# Substitutions in a nanobody against a Pleosporales EthD domain-containing protein

The target was an EthD domain-containing protein from Pleosporales: MSGAQILVLYPRKDGATFNKDYYLATHMPLVKKHWEKHGLSSYKVSELNADGPYTFVVVMQFESYEGFGAAGADPGTKEIMDDVANFSSEAPVLLHGGVIGSG

The starting nanobody, numbered sequentially and not by an antibody scheme, was: AVQLQASGGGFVQPGGSLRLSCAASGFSVGIIAIGWFRQAPGKEREFVSAIAIIGDITYYADSVKGRFTISRDNSKNTVYLQMNSLRAEDTATYYCAATLRLRGDKPEYYDYWGQGTQVTVSS

Here is the predicted structure of the unmutated complex.
């Protein structure tokens, strides 16, 4: 099964803020609303350890890279991107890649 | 390695138009937006516009909204900045840059920078 993983990482920085209740209750449901039809099959949100360069990460699983591309083109994706200011002071880093194995 | 080449600058009268091009090569897996910045002599580099590669979502500084349009042509691997209704205060060196961040209107968020192209607006 080929699929794609998308990581959105929120940088750690003095004075930076992240509203995790909003992220979980509002932002991620908004992402699911727009992207589920494009093959977003699951996501996991983690609060990262205090010593690293990032505070929070979401790992999103898409059924295919084609689905991830279609999600990017969805009219609702601008709403998702604009919503970041409601929970994070920092613009996140996005990484993505093909799944080459699972266990 | 990512390389960015900005072009299309020149001299133009107030009210005129120019189109800047930012040709990209060596696109890295991590690059998710292309932005335009400008710097006038004695001033800090300021944000002009950006386009997110995912979804082609566009962002503009308030000073250029309604006058400038950013777009992307995937077939040429090029981002354009169409600048209309140019004013004297638009005179600057324009730089294109690429970022790993989903949203970035600050120069410090951009990892790769092209050489600048000069835009001069005068009578």
């Amino acid at each position: 099964m080929s699929g794609a993983q998308i990581l959105v990482l929120y940088p750690r920085k003095d004075g930076a803020t992240f509203n995790k209740d909003y992220y979980l209750a509002t932002h991620m449901p908004l992402v699911k609303k727009h992207w589920e039809k494009h093959g977003l099959s699951s996501y996991k949100v983690s609060e990262l350890n205090a010593d690293g360069p990032y505070t929070f990460v979401v790992v999103m699983q898409f059924e295919s890279y084609e689905g991830f591309g279609a999600a990017g083109a969805d009219p609702g994706t601008k709403e998702i991107m604009d919503d970041v200011a409601n929970f994070s002071s920092e613009a996140p880093v996005l990484l993505h890649g093909g799944v080459i194995g699972s266990g | 390695a990512v390389q960015l080449q900005a072009s299309g600058g020149g001299f133009v009268q107030p009210g005129g138009s120019l189109r800047l091009s930012c040709a990209a090569s060596g696109f890295s897996v991590g690059i998710i937006a292309i932005g335009w910045f400008r710097q006038a002599p004695g001033k800090e580099r300021e944000f002009v516009s950006a386009i997110a590669i995912i979804g082609d979502i566009t962002y503009y500084a308030d000073s250029v909204k309604g006058r400038f349009t950013i777009s992307r042509d995937n077939s040429k691997n090029t981002v354009y900045l169409q600048m209309n209704s140019l004013r004297a205060e638009d005179t600057a060196t324009y730089y294109c840059a690429a970022t790993l961040r989903l949203r970035g209107d600050k120069p410090e968020y951009y990892d790769y920078w092209g050489q600048g192209t000069q835009v001069t607006v005068s009578s």

All structures and outcomes described here were computed, not measured at the bench.

## Trial 1: Gly30→Tyr + Ile54→Gly

The binder received Gly30→Tyr in CDR1 and Ile54→Gly in CDR2. The starting design had no reliable placement on the target, so neither old residue had assignable contacts. The predicted outcome for binding was a decline. The variant could not be placed reliably either, leaving no structural explanation, and the starting design was retained.

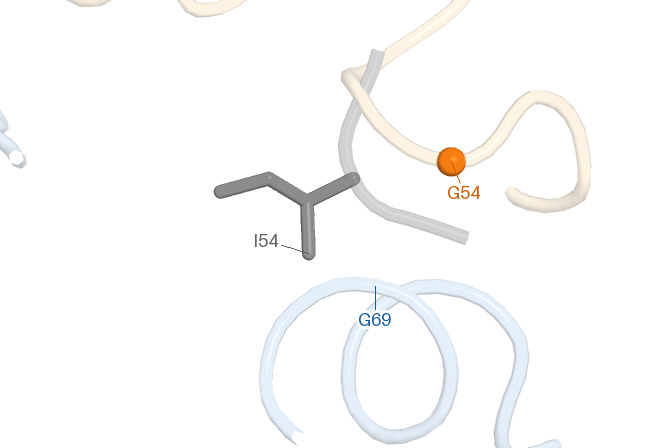
Ile54→Gly near target Gly69, with the old binder laid onto the new pose, the old side chain gray, the new residue orange and the target blue. The close-ups each come from a single predicted structure, whose polar contacts are dashed; the text follows the consensus of the predictions, so the two can differ.

## Trial 2: Tyr109→Trp

Tyr109→Trp enlarged an aromatic residue in CDR3 whose partners were still undefined. The variant's predicted affinity rose above that of the starting design, making it the best design so far. The complex now had a well-defined arrangement, with Trp109 resting on Ala91 in a target loop. The broader indole may have covered this small nonpolar side chain more effectively than tyrosine did.

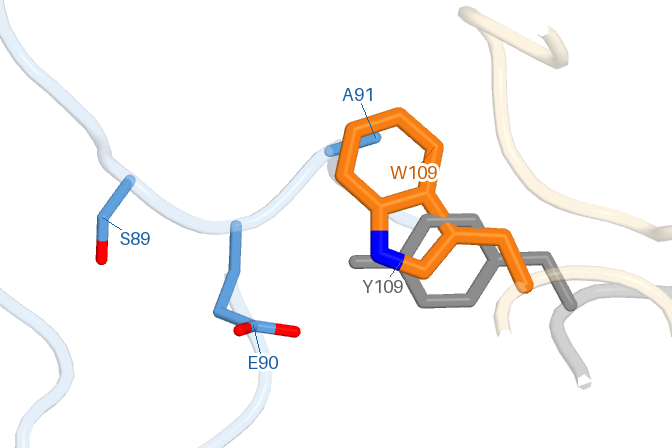
Tyr109→Trp beside target Ser89, Glu90 and Ala91.

## Trial 3: Ile32→Ala + Gly104→Leu

Ile32→Ala in CDR1 and Gly104→Leu in CDR3 replaced residues that made no consistent contact with the target. In the model, this looked like a far better binder than the best design so far, and both substitutions were carried forward.

Neither new residue engaged the target steadily, but the interface shifted. Binder Leu102 gained packing against target Val8, and binder Arg103 against target Val84 and Ala85. Meanwhile, binder Ile54 left target Phe68, and binder Arg101 lost its salt bridge to target Glu90. The benefit was probably indirect, perhaps through loop conformation, and cannot be assigned to either substitution alone.

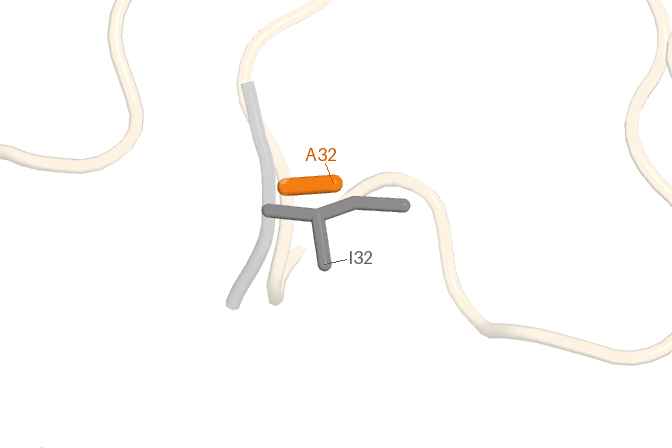
Ile32→Ala, with no target residue close enough to be drawn.

## Trial 4: Gly55→Thr

Gly55→Thr added a branched side chain where CDR2 had only grazed target Gly72 and Ala73. Modelled with the target, the variant seemed a much weaker binder and was set aside. It had no dependable binding orientation. Threonine may have crowded this close approach, or the loop may have needed a backbone conformation that glycine adopts more easily.

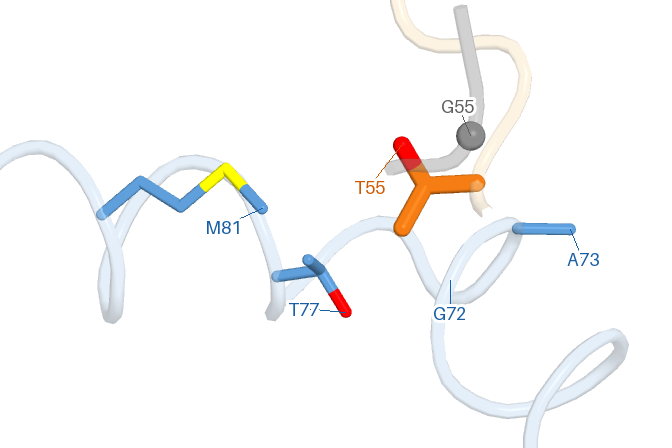
Gly55→Thr with target Gly72, Ala73, Thr77 and Met81.

## Trial 5: Ile53→Trp + Trp109→Lys

Ile53→Trp enlarged a CDR2 residue lying against target Leu94, while Trp109→Lys replaced the CDR3 ring on target Ala91. Given both, the binder was expected to bind far worse, and the pair was dropped. No credible complex emerged. Crowding at position 53 and loss of aromatic packing at 109 were both plausible causes, which this trial could not separate.

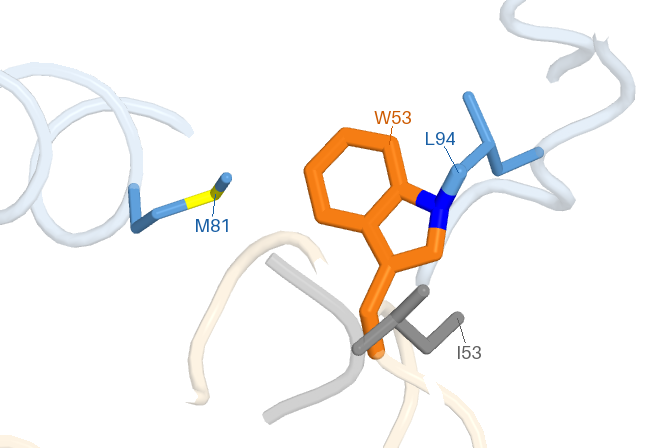
Ile53→Trp near target Met81 and Leu94.

## Trial 6: Leu102→Glu

Leu102→Glu changed a CDR3 residue that sat among target Val8, Met81, Pro92 and Leu94 and shared a backbone hydrogen bond with Pro92. The substitution rendered the modelled binder far less sticky, so leucine stayed. The variant's position on the target became uncertain. A carboxylate in this hydrophobic pocket would probably have shed its water with little compensation.

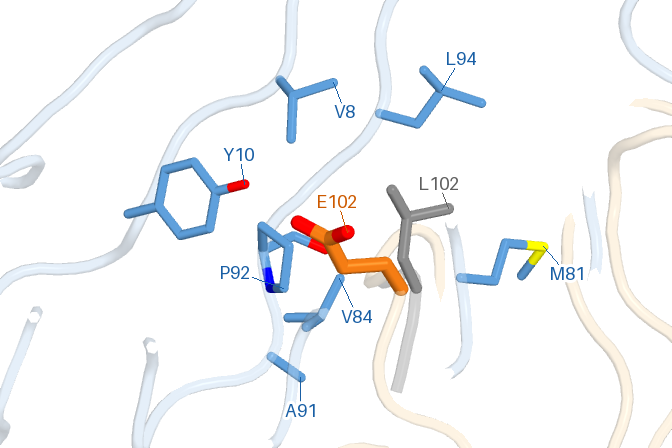
Leu102→Glu, laid onto the earlier design's pose, among target Val8, Met81, Pro92 and Leu94.

## Trial 7: Trp109→Ala

Trp109→Ala cut the binder side chain covering target Ala91 down to a methyl group. The computed result was a steep decline in binding, and tryptophan was kept. The variant had no trustworthy placement. Alanine was presumably too small to supply the packing surface of the indole, and position 109 was now seen to be sensitive even with binder Ile53 intact.

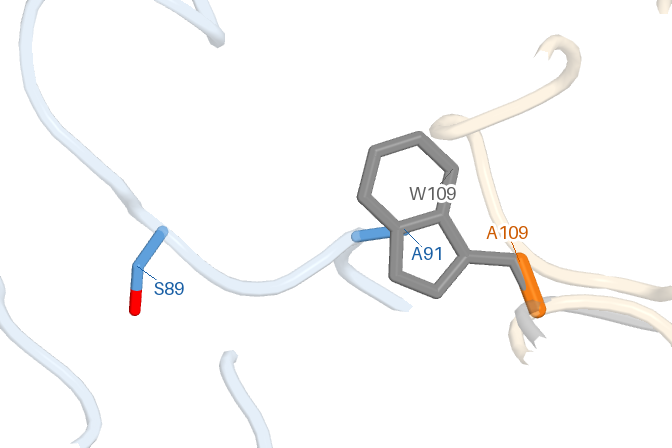
Trp109→Ala, laid onto the earlier design's pose, beside target Ser89 and Ala91.

## Trial 8: Tyr59→Ile

Tyr59→Ile replaced a CDR2 residue that leaned on Lys78 and hydrogen-bonded to Asp82, both in a helical part of the target. Predicted affinity sank far below that of the best design so far, which was retained. New contacts could not be assigned. Isoleucine lacks both the flat ring and the hydroxyl, so it probably could not reproduce tyrosine's hold on the helix.

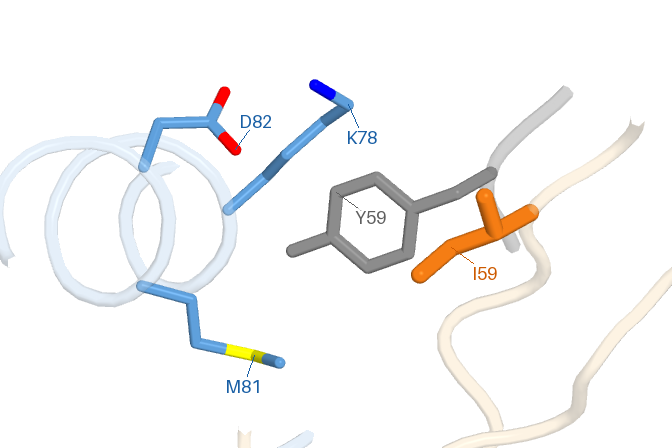
Tyr59→Ile with target Lys78, Met81 and Asp82.

## Trial 9: Arg101→Lys + Leu102→Tyr

Arg101→Lys + Leu102→Tyr altered neighbors in CDR3. The arginine had lain along target Ala91 and Pro92, and the leucine had occupied the target's Val8, Met81, Pro92 and Leu94 pocket. The variant looked like a far worse binder in the prediction and was discarded. It found no clear binding mode. Tyrosine may have overfilled the pocket, lysine may have been a poor stand-in for arginine, or both.

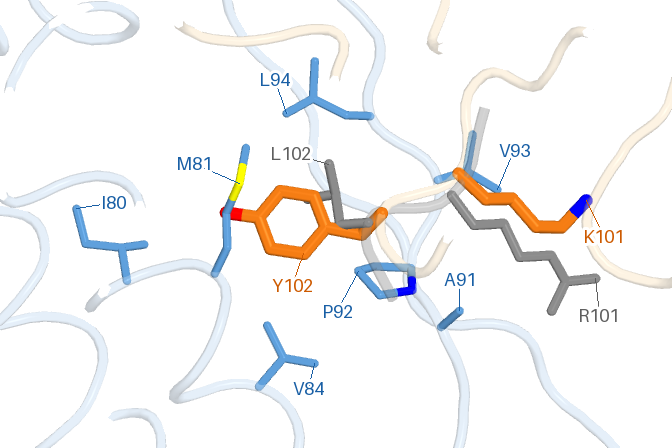
Arg101→Lys + Leu102→Tyr near target Met81, Ala91, Pro92 and Leu94.

## Trial 10: Arg101→Gln

Arg101→Gln put a shorter, neutral side chain where the binder met target Ala91 and Pro92. Modelled in the complex, this variant appeared to bind much more weakly and was not kept. Its orientation was unresolved. Arginine's reach, flat guanidinium group or charge may have mattered, although the best design so far showed no salt bridge from this residue.

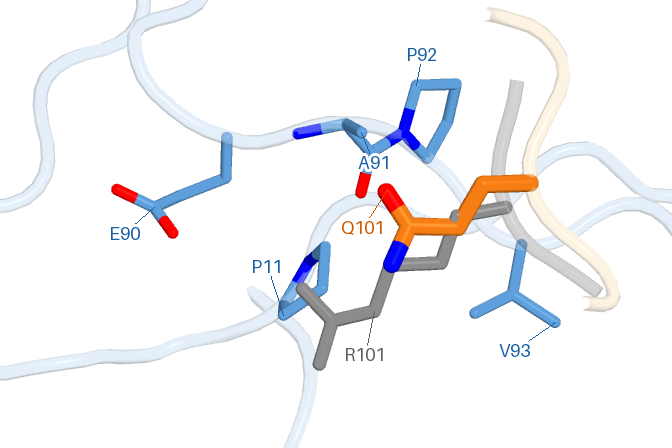
Arg101→Gln with target Pro11, Glu90, Ala91 and Pro92.

## Trial 11: Ile57→Leu + Arg103→Lys

Ile57→Leu changed a CDR2 residue touching target Thr77 and Lys78. Arg103→Lys changed a CDR3 residue that packed against target Val84, Ala85 and Ala91 and hydrogen-bonded to the backbone of target Ser88 and Ser89. With this pair, the binder was predicted to bind far worse, so neither was adopted.

The complex was too uncertain to interpret. Lysine keeps the charge but cannot match arginine's spread of hydrogen-bond donors, though altered branching at position 57 could also have contributed.

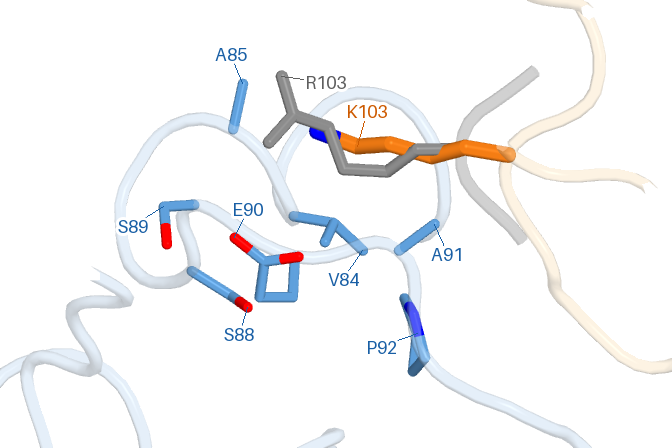
Arg103→Lys beside target Val84, Ala85, Ser88, Ser89 and Ala91.

## Trial 12: Arg101→Val

Arg101→Val gave the binder a short, branched hydrophobic residue in place of the arginine against target Ala91 and Pro92. The predicted outcome was a large decline in binding, and arginine remained. No convincing placement was obtained. Although those target residues are nonpolar, hydrophobicity alone was apparently not enough, and valine, like glutamine, lacked arginine's length and charged tip.

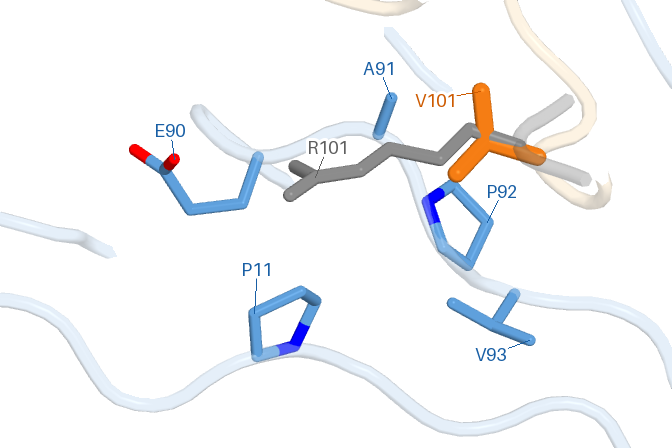
Arg101→Val near target Pro11, Glu90, Ala91 and Pro92.

## Trial 13: Ile57→Ser + Arg101→Ile

Ile57→Ser + Arg101→Ile changed both the CDR2 contact with target Thr77 and Lys78 and the CDR3 contact with target Ala91 and Pro92. Computed affinity fell far below that of the best design so far, and the pair was rejected. The interface was no longer well defined. Isoleucine may have shared valine's shortcomings at 101, while serine may have given up packing at 57.

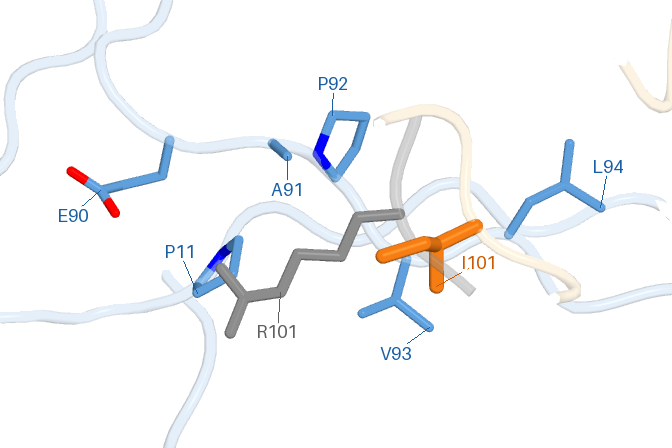
Arg101→Ile with target Pro11 and the stretch from Glu90 to Leu94.

## Trial 14: Arg103→Ser

Arg103→Ser shortened the binder residue that reached across target Val84, Ala85 and Ala91 to the backbone of Ser88 and Ser89. The modelled variant looked like a far worse binder and was not carried forward.

Here the contacts remained readable. Ser103 still touched target Ala91 but had lost the helix packing and the hydrogen bonds, probably for lack of reach. Binder Ile54 gained contact with target Met81, and binder Arg101 regained its salt bridge to target Glu90, but these evidently did not compensate.

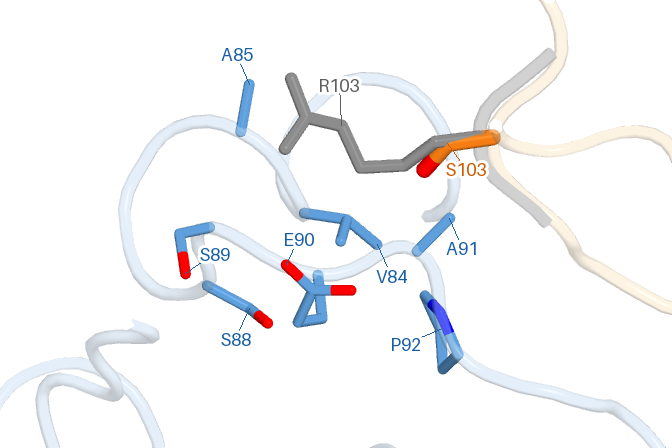
Arg103→Ser with target Val84, Ala85, Ser88, Ser89 and Ala91.

## Trial 15: Leu100→Asn

Leu100→Asn placed a polar side chain on a CDR3 residue whose backbone hydrogen-bonded to that of Leu94, in a target strand. Modelled with the target, the variant seemed a stronger binder and became the best design so far.

Asn100 kept the same backbone bond, so the contacts did not explain the gain. Asparagine may have suited the loop's conformation or solvent exposure better than leucine.

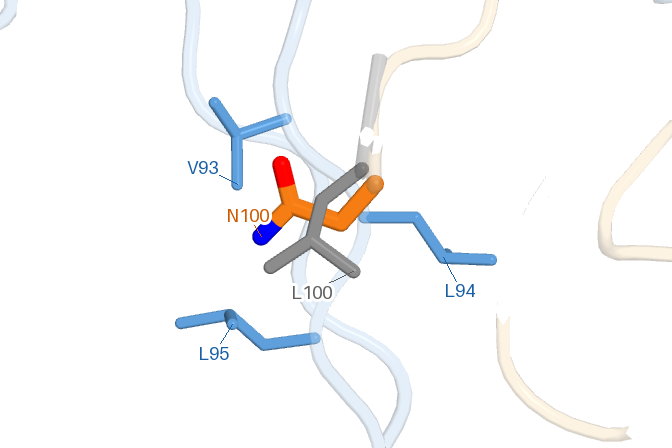
Leu100→Asn alongside target Val93, Leu94 and Leu95.

## Trial 16: Ile53→Arg + Ile57→Leu

Ile53→Arg + Ile57→Leu replaced the CDR2 isoleucines that touched target Leu94 and target Thr77 and Lys78, respectively. Given these substitutions, the binder was expected to bind far worse, and both isoleucines stayed. It could not be positioned with confidence. A charge beside target Leu94 was plausibly unfavorable, but Ile57→Leu was never tried alone and might have shared the blame.

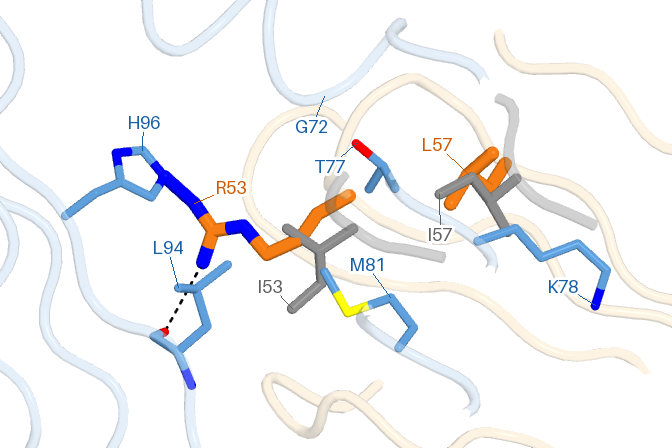
Ile53→Arg + Ile57→Leu near target Thr77, Lys78, Met81 and Leu94.

## Trial 17: Arg101→Tyr

Arg101→Tyr replaced a binder arginine that now hydrogen-bonded to the backbone of target Ala91, besides lying against Ala91 and Pro92. In the prediction, the substitution left the binder much less sticky, and it was dropped. No reliable contacts could be read. Tyrosine's bulk apparently could not replace arginine's combination of flexible length and a charged, hydrogen-bonding tip.

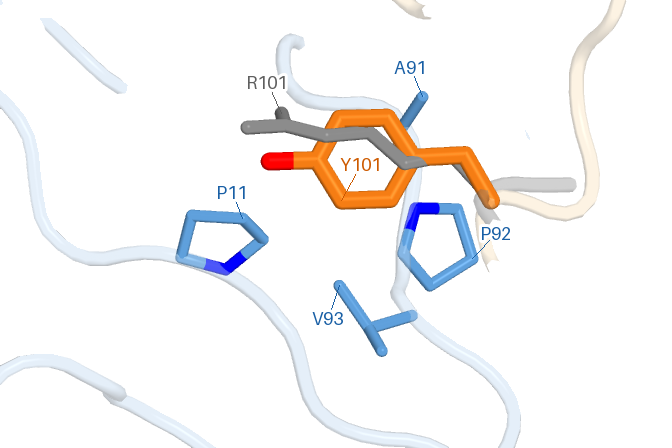
Arg101→Tyr with target Pro11, Ala91, Pro92 and Val93.

## Trial 18: Tyr59→Phe + Arg101→Leu

Tyr59→Phe removed the hydroxyl from the binder residue hydrogen-bonded to target Asp82, and Arg101→Leu replaced the arginine at target Ala91 and Pro92. The computed outcome was a sharp decline in binding, so neither was kept. The binding geometry was again uncertain. Each substitution could have cost a hydrogen bond, but the hydroxyl's own contribution was not isolated.

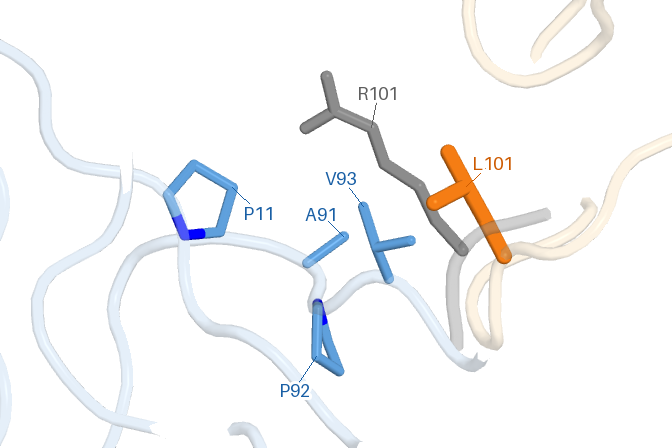
Arg101→Leu beside target Pro11, Ala91, Pro92 and Val93.

## Trial 19: Trp109→Tyr

Trp109→Tyr restored the starting residue at the binder's contact with target Ala91. Predicted affinity dropped far below that of the best design so far, and tryptophan was retained.

Tyr109 still touched target Ala91, but binder Arg101 lost its packing against target Pro92, and binder Arg103 no longer packed against target Val84 and Ala85. This suggested that the indole also helped hold the rest of CDR3 in position.

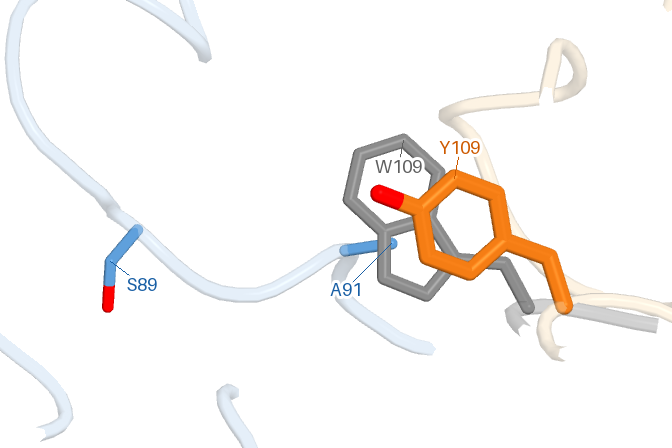
Trp109→Tyr near target Ser89 and Ala91.

## The overall best design and what the predictions favor

The best design came from trial 15 and carried Ile32→Ala + Leu100→Asn + Gly104→Leu + Tyr109→Trp. It was predicted to bind far better than the start, with a confidently modelled interface.

Its sequence was: AVQLQASGGGFVQPGGSLRLSCAASGFSVGIAAIGWFRQAPGKEREFVSAIAIIGDITYYADSVKGRFTISRDNSKNTVYLQMNSLRAEDTATYYCAATNRLRLDKPEWYDYWGQGTQVTVSS

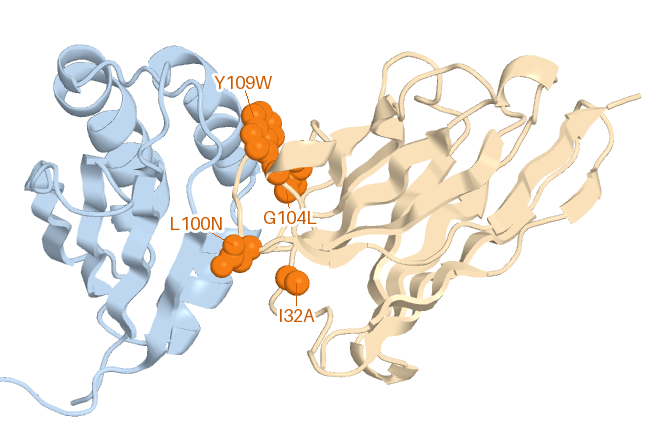
The whole final complex, with the target pale blue, the binder pale orange and the side chains that differ from the start as orange spheres.

The predictions favor a CDR3 that runs along target residues 91 to 94, with binder positions 100 and 102 pairing backbone to backbone with target Leu94 and Pro92. Leucine at 102 suits the target's hydrophobic pocket of Val8, Met81, Pro92 and Leu94. Arginine is preferred on either side, apparently for reach and hydrogen bonding: Arg101 meets target Ala91 and Pro92, while Arg103 spans target Val84, Ala85 and Ala91 and bonds to the Ser88 and Ser89 backbone. Tryptophan at 109 covers target Ala91 and may brace the loop. Binder Asn100 and the pair of Ala32 and Leu104 are also favored, probably for indirect reasons.

In CDR2, the favored arrangement has Ile53 on target Leu94, Ile54 on target Gly72 and Leu94, Ile57 against target Thr77 and Lys78, and Tyr59 hydrogen-bonded to target Asp82, with glycine kept at 55. The predictions argue against branched residues like threonine at 55 or isoleucine at 59, a negative charge at 102, a smaller side chain at 109, and giving up the arginine at either 101 or 103.